User: What is the target, and where is its binding site?

Model: It is an Hpt domain-containing protein from Parvularcula, possibly just one domain. The site is a helical surface mixing hydrophobic residues with glutamates. Every structure and effect described here is predicted, and none is measured.

User: The target sequence is: MGQIIDDEQITMLVQGAGVEAVIPILEAYWESNDELTAALEKGISAESPTDIAATAHGLKGSSANLGAMLVADRAKEIELAAKSGDLNMVRELFQKLPKDIAETRTAFDAIIESAAA

The starting minibinder, our first parent sequence, is: SLQDTLKELDRIFSEKIAEVRTFGPPEDHGILFAVRALKKLKKLAQKYIAMGDAVTAARVQGVIVALKAVLEIMPKLKAELKRKRDNNNHHHHN

Folding the sequences together gives this model.
Amino acid sequence: MGQIIDDEQITMLVQGAGVEAVIPILEAYWESNDELTAALEKGISAESPTDIAATAHGLKGSSANLGAMLVADRAKEIELAAKSGDLNMVRELFQKLPKDIAETRTAFDAIIESAAA
Amino acid sequence: SLQDTLKELDRIFSEKIAEVRTFGPPEDHGILFAVRALKKLKKLAQKYIAMGDAVTAARVQGVIVALKAVLEIMPKLKAELKRKRDNNNHHHHN
């Protein structure tokens, strides 16, 4: 089972900048995640492996930078499946993404709640 | 100064958003994430400046400066790493 988040990045931000600065960074991440997920669905509907791979690459990078490792790992799987042309695997992996995102929100919320205490 | 940092962000937002939307492939979404974060942090800094909370404003400024630096050097860093890989295939004197 892969880790949901690597809390090193968030912990460093909380310690250095305070939770007040971390909250808007997470809001920006979720907005970007929503756009990338919508773009990914669009690429899947268009059956465009190039669009899928490029979008998944972006989701992987932004997620990894913030320590959202479950989402980053899923995005990597989607990227690799798209590059191999396996659109059935892409669809299967994409169906798991909403649960990955929900678990990640819960993990980040727990860190913010604990830091705010 | 924090005021100078906030003014410079307006120019960066316009330039980077236009660049990504006009020329950016999907892998530039990290730039869009950083721009969104900087916009929200700018609003937060302005709030704490207005409240007279200099300590919190300074902490937010530190994050703004760090993200601004990442945003400005990320394309250059990718290009530099590619050049270093290419140069390592050729031995250079000095």

What does changing the binder by Lys40→Leu/Arg59→Trp do?

Model: Lys40, in helix 2, contacts target Pro24, Glu27 and Ala28 and forms a salt bridge with Glu31. Arg59, in helix 3, touches target Ala17. The pair is predicted to diminish binding greatly, leaving no reliable pose. Losing the salt bridge may contribute.

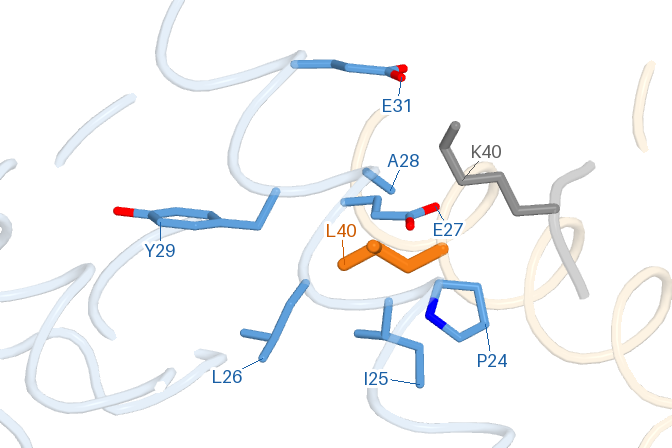
Lys40→Leu overlaid on the parent pose near target Glu27 and Glu31, with the old side chain gray, the new orange and target residues blue. Only one of the repeated predictions is pictured each time, with dashes for its possible hydrogen bonds; the text counts only contacts that most of the models share.

User: What about Arg36→Val/Lys40→Arg?

Model: Arg36, a turn from Lys40 and its bridge to target Glu31, touches target Ala28, hydrogen-bonds to Ser32 and pairs with Glu35. Predicted binding diminishes sharply, and placement becomes uncertain. Position 40 stays positive, so charge loss at 36 is a plausible but unisolated cause.

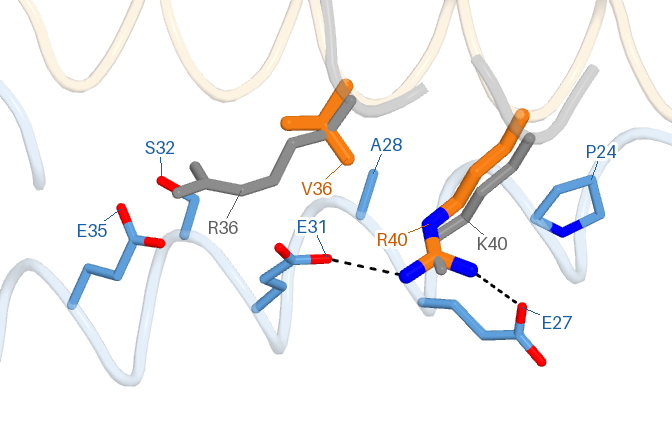
Arg36→Val/Lys40→Arg near target Glu31, Ser32 and Glu35.

User: And Phe33→Ser?

Model: This helix 2 ring rests against target Ile25, Ala28 and Tyr29. Serine is predicted to diminish binding. No dependable pose emerges, probably because a small polar residue cannot cover that hydrophobic patch.

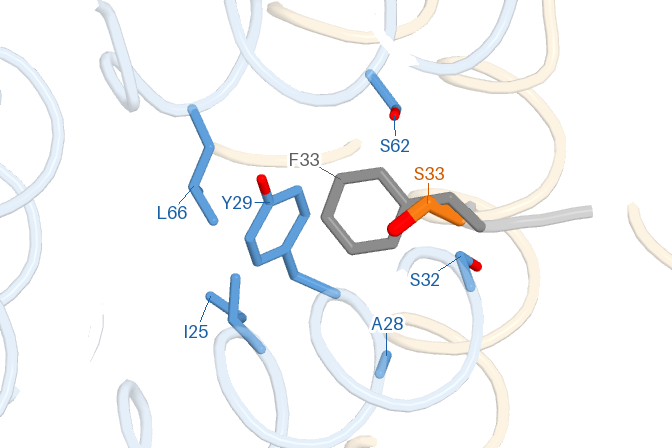
Phe33→Ser near target Ile25, Ala28 and Tyr29.

User: How does Lys40→Glu fare?

Model: Reversing the charge that pairs with target Glu31 is predicted to diminish binding. The pose is unresolved, but repulsion from target Glu27 and Glu31 seems likely.

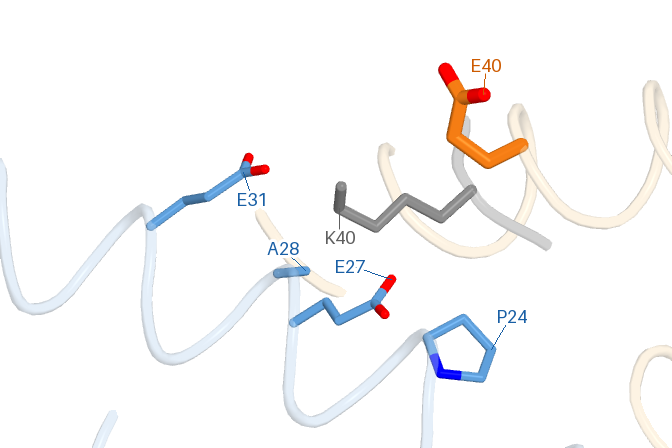
Lys40→Glu near target Glu27 and Glu31.

User: What about Leu41→Asn/Leu44→Phe?

Model: In helix 2, Leu41 meets target Ala21 and Ile25, while Leu44 meets target Glu20. These changes are predicted to diminish binding greatly, with no trustworthy pose. Polarity at 41, bulk at 44, or both could spoil the fit.

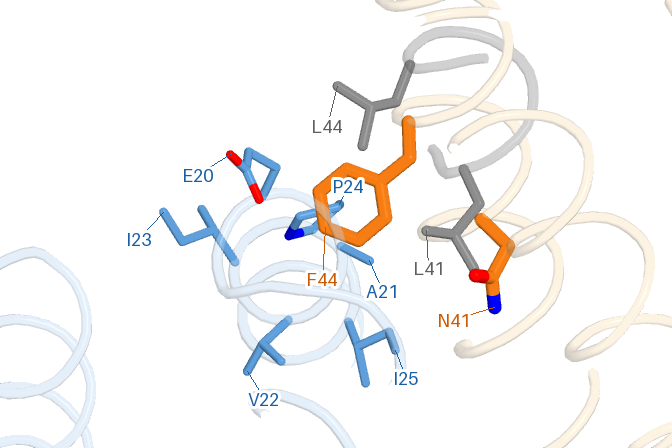
Leu41→Asn/Leu44→Phe overlaid near target Glu20, Ala21 and Ile25.

User: And His29→Pro?

Model: His29, early in helix 2, touches target Leu36. Predicted binding is about the same, so the parent sequence stays. Proline contacts target Leu36 and Gly58, and binder Tyr48 reaches target Glu20. The histidine ring appears dispensable.

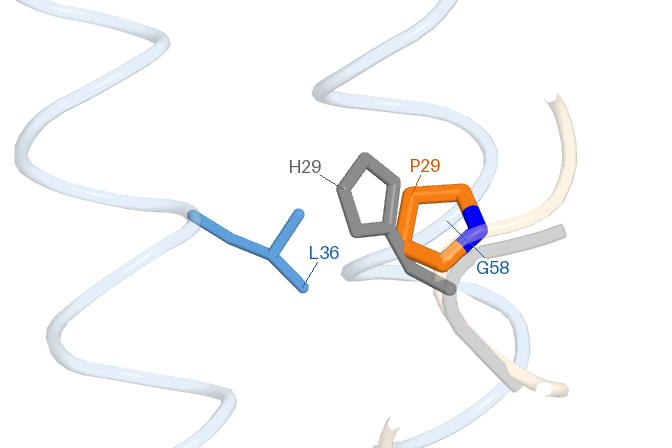
His29→Pro near target Leu36 and Gly58.

User: What does Phe33→His do?

Model: Swapping the ring against target Ile25, Ala28 and Tyr29 is predicted to diminish binding, and leaves the pose uncertain. Together with serine, this suggests that hydrophobicity matters here, beyond simply having a ring.

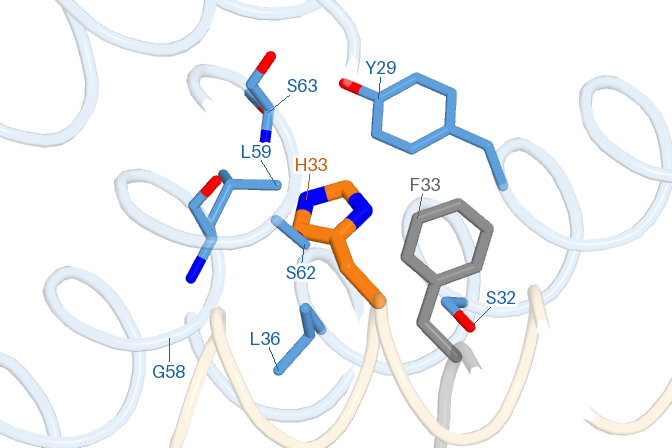
Phe33→His overlaid near target Tyr29, Ser32 and Ser62.

User: And Pro26→Leu?

Model: This loop proline touches target Ala54. Predicted binding hardly moves, and the change is dropped. Leucine only grazes target Ala39, Ala54 and Thr55, perhaps too lightly to matter, while binder Phe33 gains target Ser62.

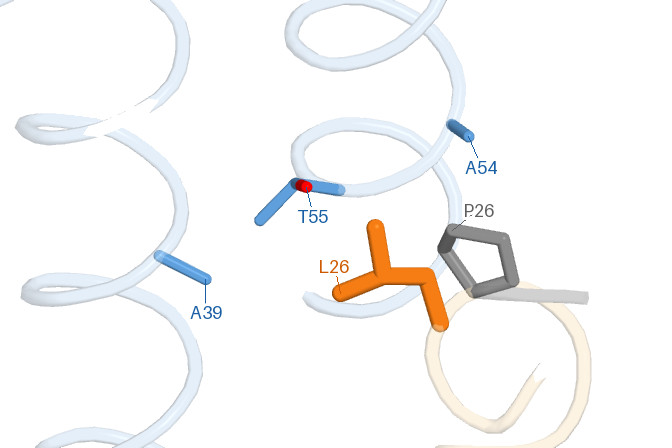
Pro26→Leu near target Ala39, Ala54 and Thr55.

User: How about Leu41→His/Leu44→Lys?

Model: Replacing the leucines against target Glu20, Ala21 and Ile25 is predicted to diminish binding greatly. No clear pose remains, although lysine could in principle pair with Glu20. Both trials at these positions suggest that at least one prefers an aliphatic side chain.

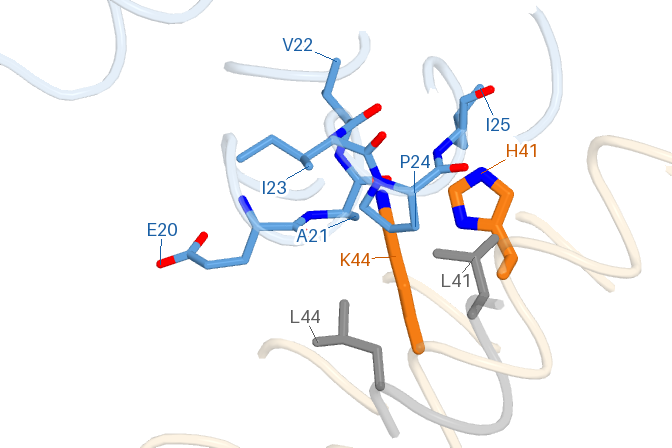
Leu41→His/Leu44→Lys overlaid near target Glu20, Ala21 and Ile25.

User: And Lys40→Pro?

Model: This removes the partner of target Glu31 and is predicted to diminish binding, with no settled placement. Proline may distort the helix as well as forfeit the charge.

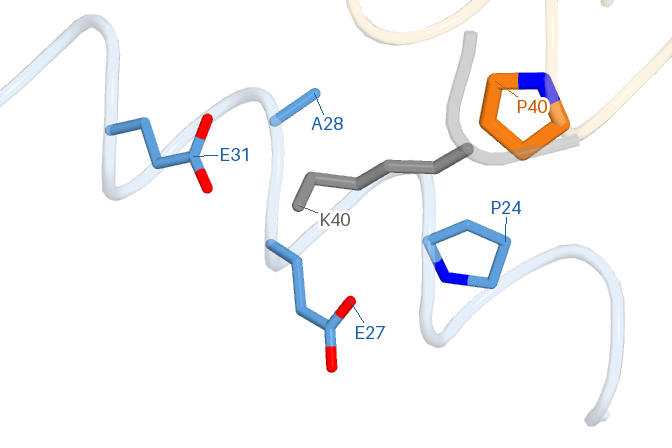
Lys40→Pro near target Glu27 and Glu31.

User: What about Ala37→Tyr?

Model: Ala37, in helix 2, brushes target Ile25 and Ala28. Tyrosine is predicted to diminish binding severely. The binder cannot be placed reliably, possibly because the ring is too large for the gap.

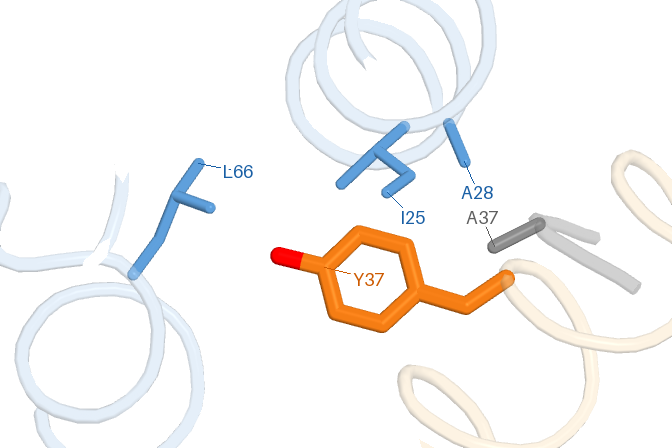
Ala37→Tyr near target Ile25, Ala28 and Leu66.

User: And Arg59→Gln?

Model: Arg59 touches target Ala17. Glutamine is predicted to boost binding greatly and enters the parent sequence. It hydrogen-bonds to target Glu20, and the binder shifts: its His29, Leu32 and Phe33 gain target Thr55, Glu35 and Ser62, respectively. Binder Arg36 loses its hydrogen bond to target Ser32, and Leu41 leaves target Ala21. A shorter polar side chain may let the helices settle better.

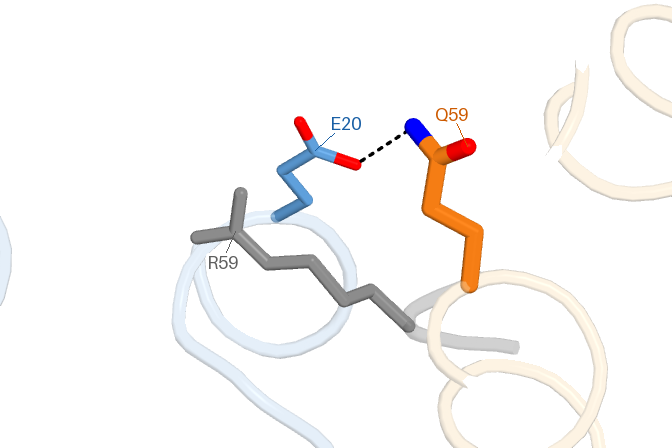
Arg59→Gln overlaid near target Glu20.

User: What does Val70→Thr do?

Model: Val70, in helix 3, lies against target Ile25. Threonine is predicted to diminish binding greatly. It makes no lasting contact, and the pose moves. Binder Arg36 regains its hydrogen bond but loses packing against target Glu31 and Ser32, while binder Leu41 returns to target Ala21 and binder Leu32 leaves target Glu35. Since the sizes are similar, the hydroxyl probably suits this hydrophobic spot poorly.

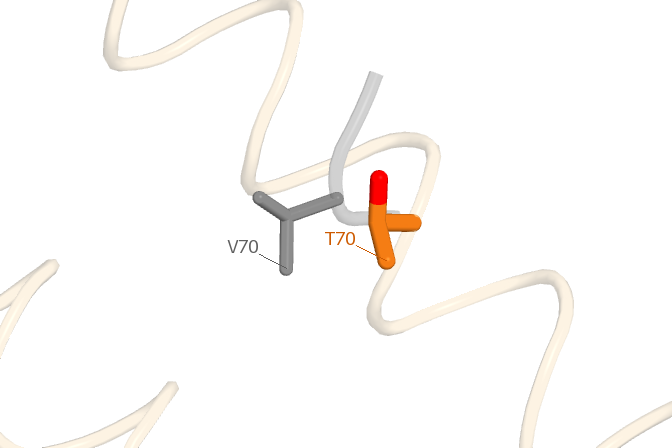
Val70→Thr overlaid, with no target residue close enough to draw.

User: And His29→Asp?

Model: His29 now touches target Leu36 and Thr55. Predicted binding is essentially unchanged, so histidine stays. Aspartate meets target His57 instead, while binder Arg36, Leu41 and Ile73 gain interactions with target Ser32, Ala21 and Gln9, respectively. Gains and losses may cancel.

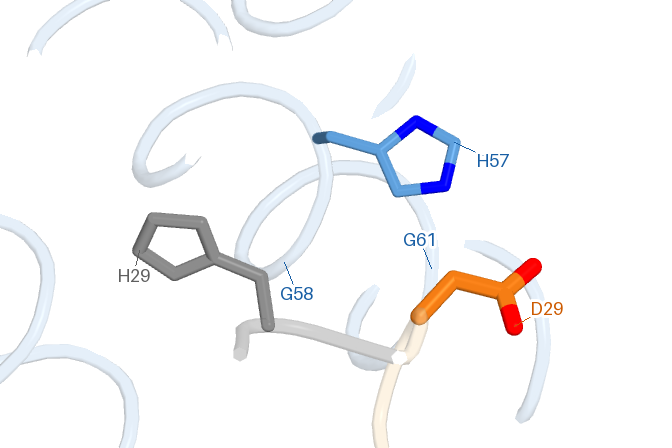
His29→Asp overlaid near target His57, Gly58 and Gly61.

User: How about Leu41→Val?

Model: Leu41 rests on target Ile25. Valine is predicted to boost binding and is carried forward. It only skims target Pro24 and Ile25, and binder His29 and Leu32 lose their packing against target Thr55 and Glu35. These contacts do not explain the gain.

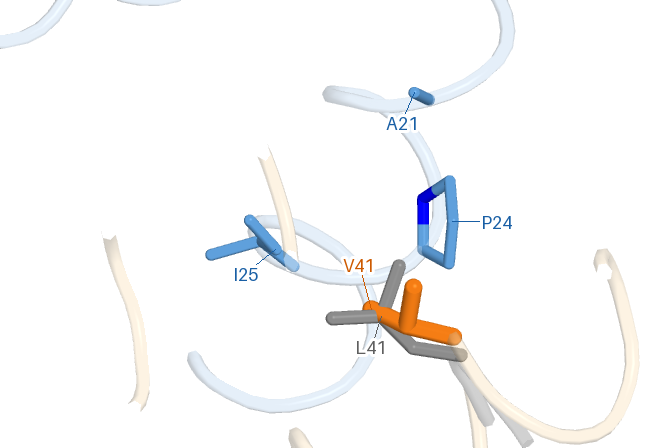
Leu41→Val near target Ala21, Pro24 and Ile25.

User: And Val65→Ile?

Model: Val65, in helix 3, covers target Gly16 and Ala17. Predicted binding stays level, and valine is retained. Isoleucine covers the same residues, apparently adding little, while binder Glu80 loses a hydrogen bond to target His57.

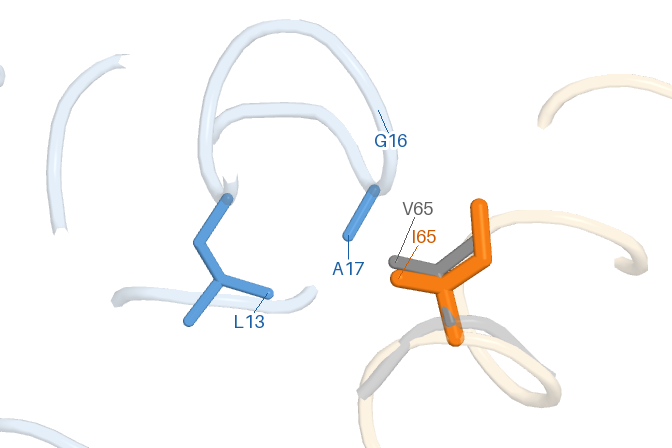
Val65→Ile near target Leu13, Gly16 and Ala17.

User: What about Leu32→Lys/Ala37→Leu?

Model: These helix 2 residues lightly touch target Glu35 and Ala28, respectively. Together the changes are predicted to boost binding, and both join the parent sequence. Lys32 forms a salt bridge with target Glu35, and Leu37 nestles against target Ile25 and Ala28. Binder Lys40 adds a bridge to target Glu27, while binder Phe33 leaves Ala28. Charge pairing may help, and leucine may fit where tyrosine did not, but neither change is isolated.

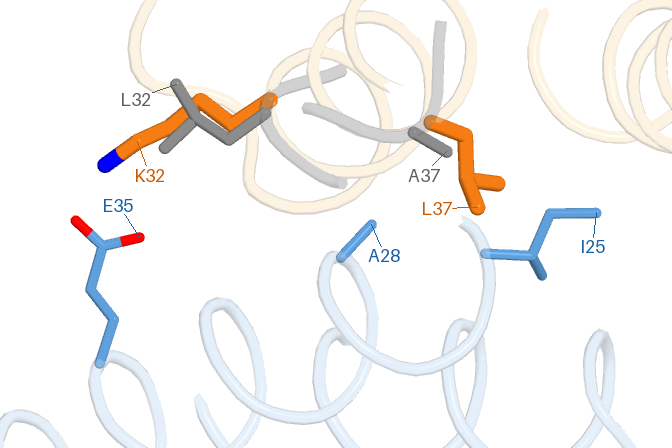
Leu32→Lys/Ala37→Leu near target Ile25, Ala28 and Glu35.

User: How does Lys76→Arg fare?

Model: Lys76, in helix 3, makes no consistent contact with the target. Binding is predicted to stay much the same, so the parent sequence keeps lysine. Arginine just brushes target Asn65, probably too faintly to make a difference.

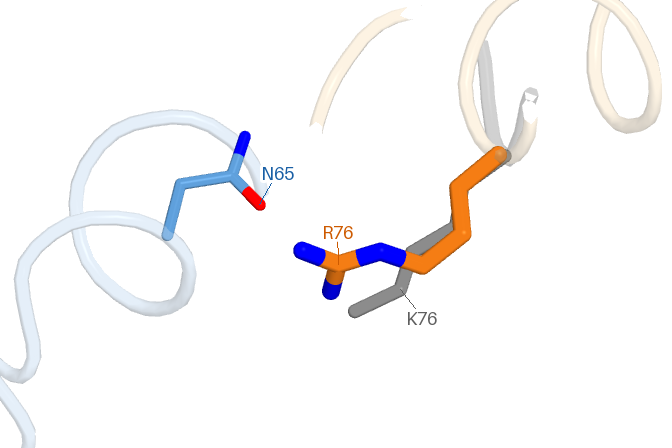
Lys76→Arg near target Asn65.

User: And Val41→Leu/Lys68→Gln?

Model: Val41 now sits against target Ile25, while Lys68, in helix 3, has no persistent target contact. The pair is predicted to diminish binding greatly, with no credible pose. The restored leucine might crowd binder Leu37, or Lys68 might matter indirectly.

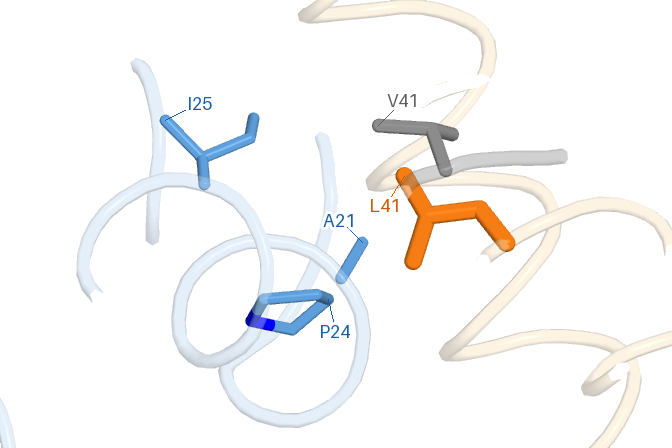
Val41→Leu overlaid near target Ala21, Pro24 and Ile25.

User: Which design is best overall?

Model: It is the one carrying Leu32→Lys/Ala37→Leu/Leu41→Val/Arg59→Gln. Together these changes are predicted to boost binding greatly over the start, and the interface is modelled with confidence.

Its sequence is: SLQDTLKELDRIFSEKIAEVRTFGPPEDHGIKFAVRLLKKVKKLAQKYIAMGDAVTAAQVQGVIVALKAVLEIMPKLKAELKRKRDNNNHHHHN

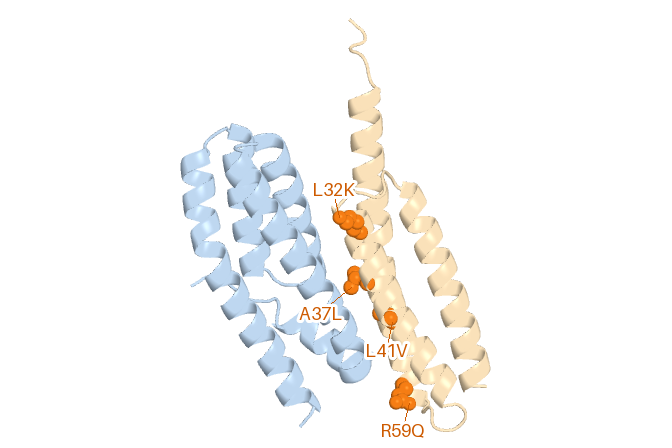
The whole final complex, with the target pale blue, the binder pale orange and the side chains that differ from the start as orange spheres.

User: What does this target want from a binder?

Model: The predictions favor a hydrophobic centre on binder helix 2. Phe33 lies against target Tyr29, Ser32, Ser62 and Leu66, while the aliphatic Leu37, Val41 and Leu44 cover target Ala21, Ile25 and Ala28. Alongside, they favor positive side chains, with binder Lys32, Arg36 and Lys40 facing the acidic row of target Glu27, Glu31 and Glu35. On helix 3, they favor a neutral hydrogen-bonding glutamine at 59 for target Glu20, and a nonpolar valine at 70.

Binder positions 26, 29, 65 and 76 tolerate the changes tried, without predicted gain. The predictions argue against polar residues at 33 or 70, glutamate or proline at 40, a ring as large as tyrosine at 37, and giving up the aliphatic side chains at 41 and 44 together.